How can a small protein cover a surface where greasy, aromatic side chains lie right beside acidic and basic ones? Burying the first kind tends to pay, while burying a charge without a partner is costly. That is the problem posed by this site on the phage gp6-like head-tail connector protein from Lachnospiraceae. All structures and effects on binding described here come from computer prediction, not from experiments.

The target sequence is: MTAYVEYEFYANDYLNGKQNVIDEKDFSYWAFMASAEIARNTFNRIDTAAIPDEARYCCCEIAEKLCAFEKMKDDSGRILQSYGNDGETGTYMAGDMTENAVNNSIHKIIRKWLGNTGLLYCGV

The starting design, a minibinder of 86 residues, is: MSKKEKKEEVMEDIEEIIKYHRDPDSSHYSPRVARALEKILEEYRENPGDVDAVIEALEEKKKEVAPADSLISRFLEVQIEKLEQD

Folding the sequences together gives this model.
């Protein structure tokens, strides 16, 4: 699949003068990962030929959140790897909290942008 | 979209992700992750008509990477769900 947004949208429409979180060379990766998360939660309803603006903003915000969590995990991972080999409890708590924080952030961002679009309706 | 078309799209997405993990200049360089994903492509190429075999390969590699790389594990879960949807 093609990601829902290109760097130009992120830089110009989403950031609108704010400092970027994601470097241009890495944006496609994070946008692609964010698009996969949105597709999962919208049951693949989004046609890449007609992407709603709400999904484009949602993609940018999730991409930034995922990037920020990975950068934070890398720093903790190096230090926690030393303790993680010995102190399983400390690593599990940090890892479990990080994973829950990622899940909660993604769901919150999706509801924020897509909650009124009908794309989240699961029919159950 | 047919199951064959979904499978081809999943493989194209996996091929795209591999590029980021195989490039030594990429922030995402990881030969371990790239190799795991490449084994999924190998299974597809050896048995292109068998969607269940591809799903099993995705499940296996999701479990293999999960402790160290939750982002790739999440991506693989999305692909599995896509192939399992009617």
């Amino acid at each position: 699949m093609t990601a829902y947004v290109e760097y130009e949208f992120y830089a110009n429409d989403y950031l609108n003068g704010k400092q970027n979180v994601i470097d241009e060379k890495d944006f496609s990766y994070w946008a692609f990962m964010a698009s996969a998360e949105i597709a999962r939660n919208t049951f693949n309803r989004i046609d890449t030929a007609a992407i709603p603006d709400e999904a484009r903003y949602c993609c940018c915000e999730i991409a930034e959140k995922l990037c920020a969590f990975e950068k934070m995990k890398d720093d903790s991972g190096r230090i926690l790897q030393s303790y993680g080999n010995d102190g399983e409890t400390g690593t599990y708590m940090a890892g479990d909290m990080t994973e829950n924080a990622v899940n909660n952030s993604i769901h919150k961002i999706i509801r924020k942008w897509l909650g009124n679009t009908g794309l989240l309706y699961c029919g159950v | 979209m047919s199951k064959k078309e979904k499978k081809e799209e999943v493989m194209e997405d996996i091929e795209e992700i591999i590029k980021y993990h195989r490039d030594p200049d990429s922030s995402h360089y990881s030969p371990r992750v790239a190799r795991a994903l490449e084994k999924i492509l190998e299974e597809y190429r050896e048995n292109p008509g068998d969607v269940d075999a591809v799903i099993e390969a995705l499940e296996e590699k999701k479990k293999e990477v999960a402790p160290a790389d939750s982002l790739i594990s999440r991506f693989l879960e999305v692909q599995i769900e896509k192939l399992e949807q009617d």

The binder meets the target mainly through helix 1, helix 4 and the loops. Each trial mutates the binder and is compared with the baseline, the best design up to that point.

Problem: What follows from histidine in place of Glu9 in helix 1, with histidine in place of Arg74 and methionine in place of Phe75 in helix 4?

Solution: A large predicted loss, with no reliable binding arrangement. Glu9 has no lasting contact, but Arg74 forms a salt bridge with target Glu37, and Phe75 rests against target Phe32 and Met33. Losing that charge or that ring could matter, though the mutations cannot be separated.

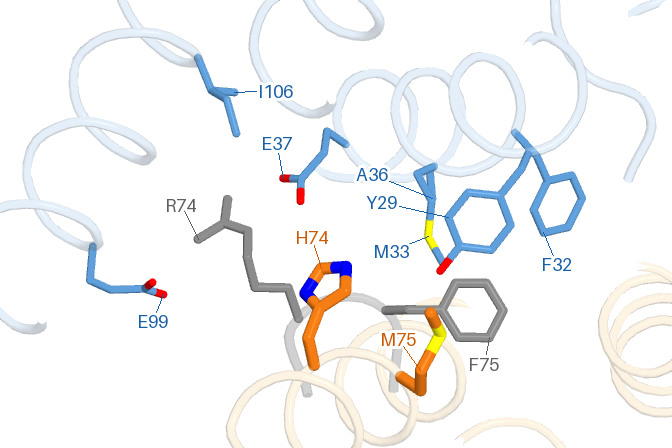
Histidine in place of Arg74 and methionine in place of Phe75, overlaid on the earlier pose near target Phe32, Met33 and Glu37, with old side chains gray, new ones orange and target residues blue. Here and below, any dashes link polar atoms that lie close in one sampled model; the discussion ignores those that don't recur across predictions.

Problem: How does arginine in place of Lys82, in helix 4, fare?

Solution: It ranks higher and becomes the baseline. Lysine only grazes target Asn44, whereas arginine hydrogen-bonds to it and lies against target Ala39 and Arg40. Its longer reach and broad guanidinium group probably help. The binder's Phe75, Val78 and Gln85 also gain contacts.

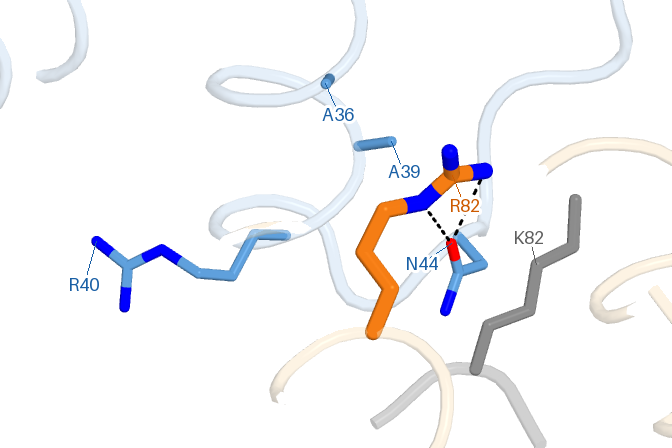
Arginine in place of Lys82, with target Ala39, Arg40 and Asn44.

Problem: What about lysine in place of Ile17, in helix 1?

Solution: This is strongly disfavored by the calculation, which finds no dependable pose. Isoleucine nestles against target Tyr29, Phe32 and Met33. A charge on this greasy patch would presumably give up water without finding an acidic partner.

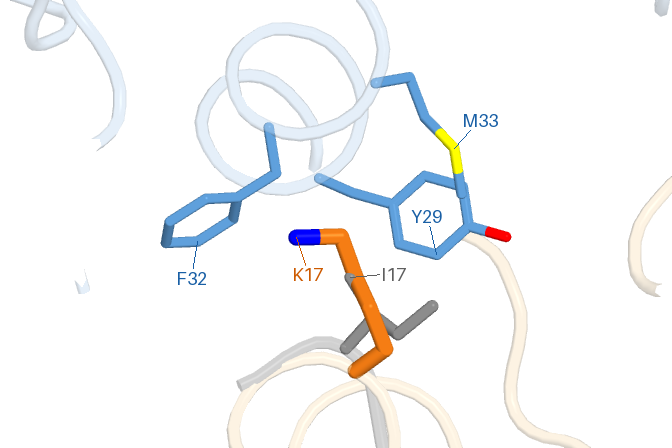
Lysine in place of Ile17, overlaid on the earlier pose beside target Tyr29, Phe32 and Met33.

Problem: What happens with phenylalanine in place of the binder's terminal Met1, glutamate in place of Arg74 and serine in place of Glu81 in helix 4?

Solution: The variant ranks far lower, and its placement is uncertain. The binder's Met1 hardly contacts the target, but in this baseline Arg74 pairs with target Glu37 and Glu99, and Glu81 with target Arg40. Glutamate at 74 would face like charges, and serine cannot form a salt bridge. Either could contribute.

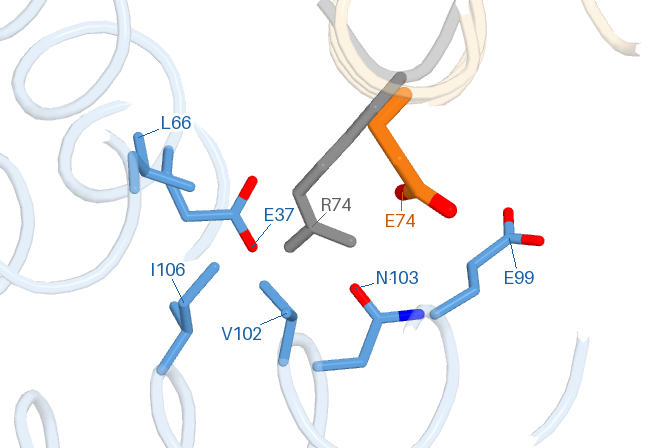
Glutamate in place of Arg74, near target Glu37, Glu99 and Asn103.

Problem: Within helix 4, what comes of glutamine in place of Leu71, glutamate in place of Arg74 and asparagine in place of Gln79?

Solution: The predicted loss is large, and no trustworthy pose emerges. Leu71 sits against target Tyr29, Trp30 and Glu70, while Gln79 merely skims target Ala36. A polar amide may suit those rings poorly, but the charge reversal at 74 could equally be responsible.

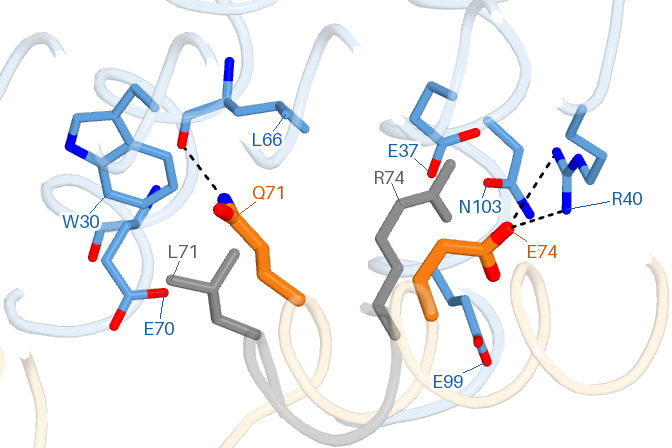
Glutamine in place of Leu71 and glutamate in place of Arg74, near target Trp30, Glu37 and Glu99.

Problem: Consider histidine in place of Glu9, tyrosine in place of His21 in helix 1, and leucine in place of Arg74. How do they compare with the baseline?

Solution: Together they are predicted to be harmful. Position 9 still has no lasting contact, and the new tyrosine keeps histidine's hydrogen bond and packing with target Tyr29. Leucine still touches target Val102 but loses the salt bridges and arginine's hydrogen bond to target Asn103, making it the likeliest cause.

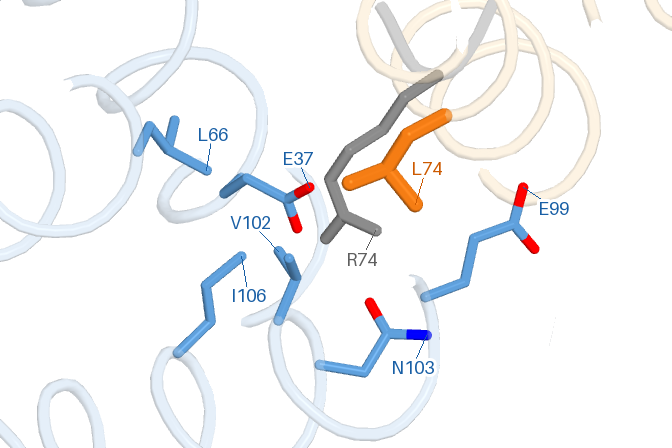
Leucine in place of Arg74, with target Glu37, Glu99, Val102 and Asn103.

Problem: In the loop after helix 1, what does phenylalanine in place of His28 do?

Solution: It brings a predicted gain and is carried forward. Both rings lie against target Tyr29 and Trp30, and phenylalanine also reaches target Asp26. A larger, less polar ring plausibly makes a better cover for these aromatic neighbors.

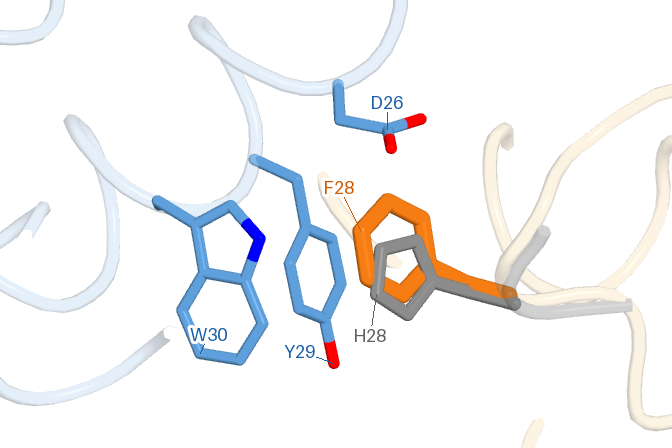
Phenylalanine in place of His28, against target Asp26, Tyr29 and Trp30.

Problem: What results from aspartate in place of Glu16 and tryptophan in place of Tyr20, both in helix 1, with leucine in place of Phe75?

Solution: The combination ranks lower. Tryptophan keeps tyrosine's contacts with target Ser28 and Tyr29 and adds target Phe32. However, the shorter aspartate loses Phe32, and leucine retains target Met33 but not Ala36. These losses may outweigh the added contact, although no mutation is tested alone.

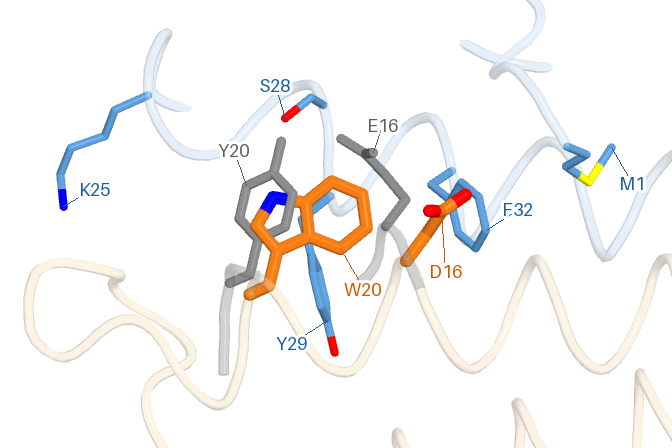
Tryptophan in place of Tyr20 and aspartate in place of Glu16, near target Ser28, Tyr29 and Phe32.

Problem: How does the design respond to lysine in place of Arg74?

Solution: With a predicted loss. Lysine keeps the links to target Glu37, Val102 and Asn103, but loses the bridge to target Glu99 and sits near the like charge of target Arg40. Positive charge alone seems insufficient, perhaps because arginine's forked tip can serve several partners at once.

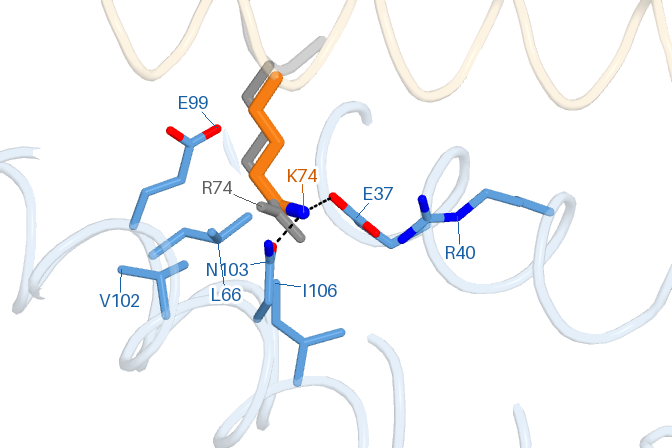
Lysine in place of Arg74, among target Glu37, Arg40, Glu99 and Asn103.

Problem: What is the effect of tyrosine in place of Glu16?

Solution: It is predicted to be harmless but no improvement, so the baseline stays. Either side chain leans on target Phe32, while a few contacts elsewhere lapse. The acidic group appears dispensable here.

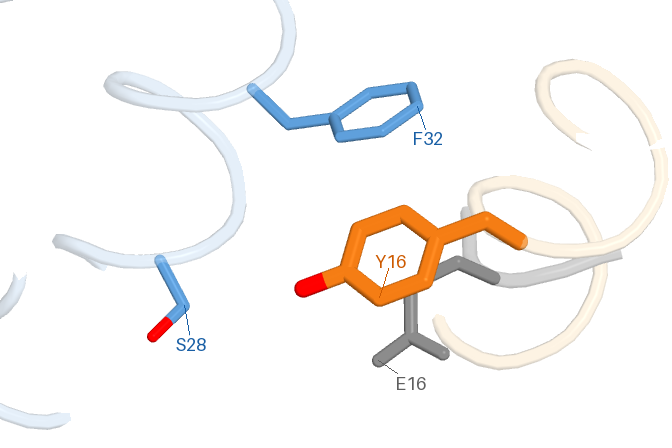
Tyrosine in place of Glu16, beside target Ser28 and Phe32.

Problem: Take aspartate in place of Glu12 in helix 1, valine in place of Arg74, and arginine in place of Gln85 near the binder's end. Where does this rank?

Solution: Far lower. Position 12 loses its hydrogen bond to the backbone of target Met1. The short valine forms no salt bridge and only brushes target Glu37 and Asn103. Arg85 keeps contact with target Phe43 but drops glutamine's hydrogen bonds to target Asn44 and the Arg40 backbone. All three sites shed polar links, so the cost may be shared.

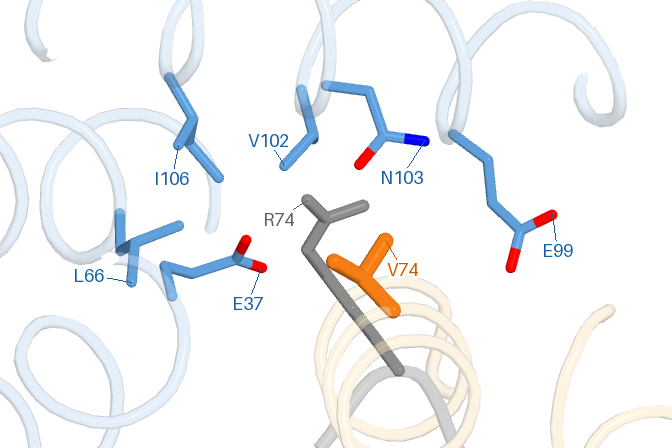
Valine in place of Arg74, near target Glu37, Glu99 and Asn103.

Problem: What does the calculation make of tyrosine in place of Ser27, in the loop after helix 1?

Solution: It is disfavored. Serine hydrogen-bonds to target Lys25 and Asp26, whereas tyrosine makes only glancing contact with them and with target Glu70. The bulky ring probably cannot put its hydroxyl where serine does.

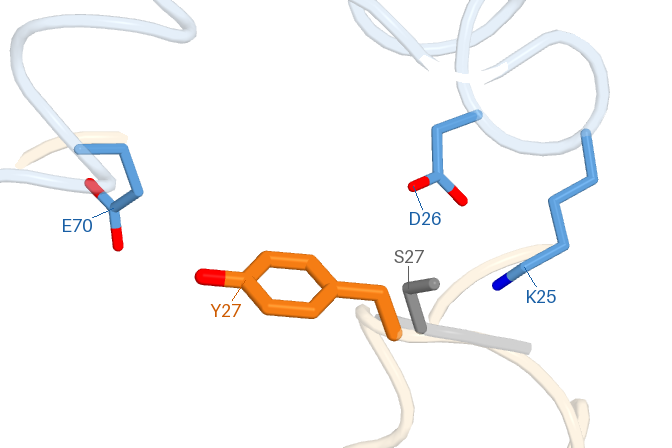
Tyrosine in place of Ser27, near target Lys25, Asp26 and Glu70.

Problem: How about valine in place of Lys6 in helix 1, methionine in place of His21 and histidine in place of Phe28?

Solution: The set is predicted to be harmful. Valine preserves the contact with target Asn44, but methionine loses hold of target Tyr29. Histidine at 28 hydrogen-bonds to Tyr29 yet gives up target Asp26 and Trp30. This fits the earlier preference for phenylalanine, though position 21 may contribute too.

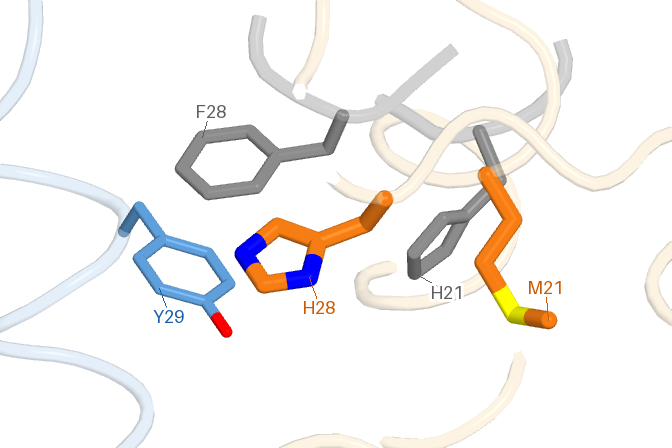
Histidine in place of Phe28 and methionine in place of His21 near target Tyr29, with the old binder overlaid on the new pose.

Problem: What follows from asparagine in place of Asp13 in helix 1, with proline in place of Ser70 and isoleucine in place of Val78 in helix 4?

Solution: A large predicted gain, and all three enter the baseline. Asparagine keeps the hydrogen bond to the backbone of target Met1 and now lies against target Phe32, where a neutral group may be easier to bury. Proline, which can steady the start of a helix, gives up serine's hydrogen bond to target Lys73, but the binder's Asp69 and Ala68 backbone now engage that lysine. Isoleucine offers more hydrocarbon to the same target residues as valine: Ala36, Glu37 and Arg40. No single mutation can be credited.

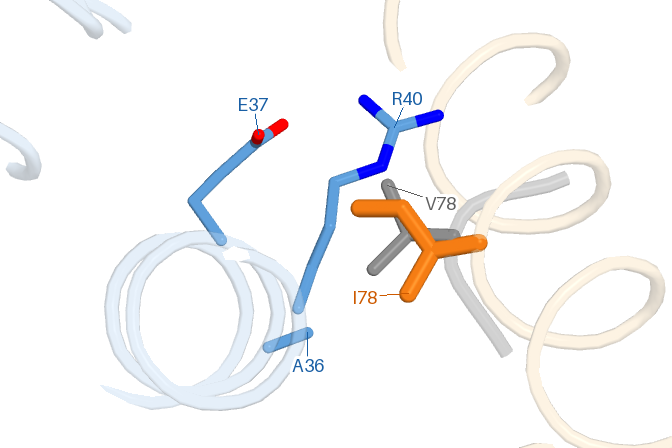
Isoleucine in place of Val78, against target Ala36, Glu37 and Arg40.

Problem: What happens with aspartate in place of Glu81?

Solution: The ranking is essentially unchanged, and glutamate stays. The shorter acid still forms the salt bridge with target Arg40, suggesting that this flexible partner accommodates either length.

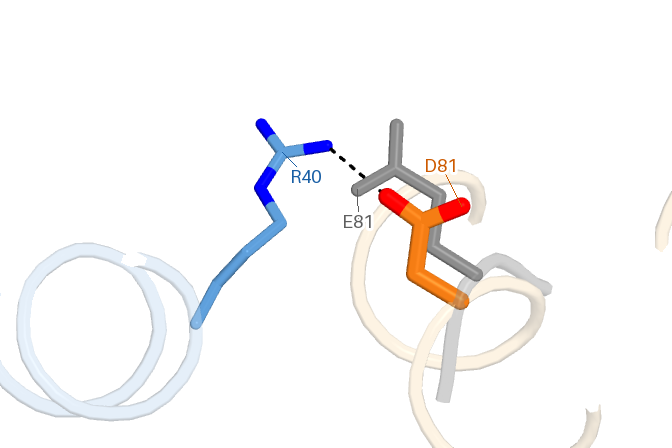
Aspartate in place of Glu81, with target Arg40.

Problem: And asparagine in place of Asp69, in the loop before helix 4?

Solution: It is predicted to be neutral and is not adopted. Aspartate pairs with target Lys73 but also sits near the like charge of target Glu70. Asparagine removes both attraction and repulsion, which may roughly cancel.

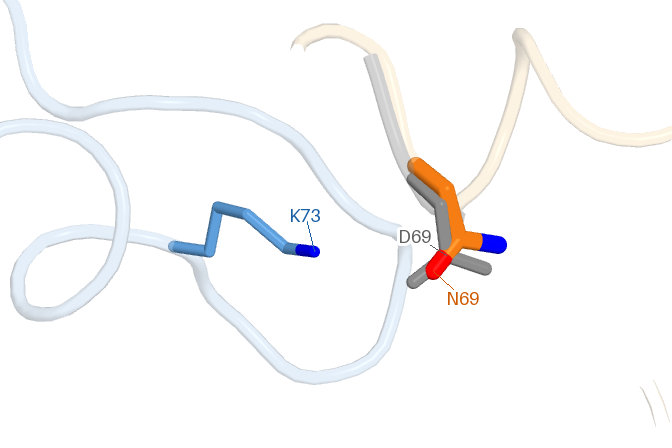
Asparagine in place of Asp69, near target Lys73.

The best design overall carries Asn13, Phe28, Pro70, Ile78 and Arg82. It ranks far higher than the start, and its interface is predicted with confidence.

Its sequence is: MSKKEKKEEVMENIEEIIKYHRDPDSSFYSPRVARALEKILEEYRENPGDVDAVIEALEEKKKEVAPADPLISRFLEIQIERLEQD

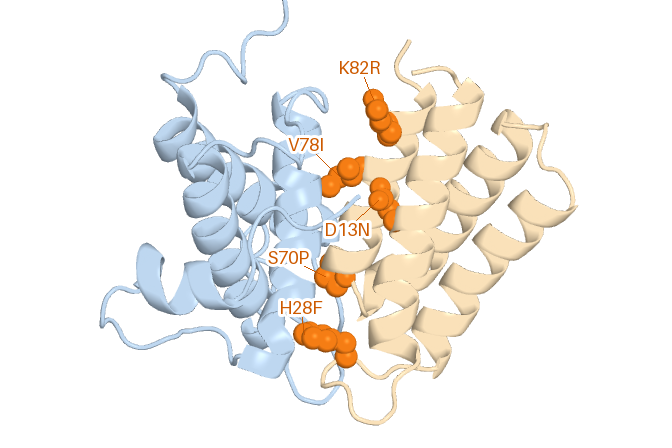
The final complex, with the target pale blue, the binder pale orange and side chains that differ from the start as orange spheres.

What, then, does this target want? The predictions favor nonpolar cover for its Tyr29, Trp30, Phe32, Met33 and Ala36. Binder Ile17 and Phe28 have the most direct support, while Tyr20, Leu71, Phe75 and Ile78 complete the modelled surface. Asn13, Pro70 and Ile78 are favored as a group.

Around that patch, the predictions favor arginine at binder position 74, facing target Glu37 and Asn103, and at 82, near target Asn44. Every variant replacing Arg74 ranks lower, although only lysine is tested alone and the final design does well without the bridge to target Glu99. Small, polar Ser27 suits target Lys25 and Asp26, and either acid at 81 can meet target Arg40. Position 16 tolerates tyrosine, and 69 tolerates asparagine. The clearest things to avoid, according to the predictions, are lysine at 17, a bulky ring at 27 and giving up arginine at 74.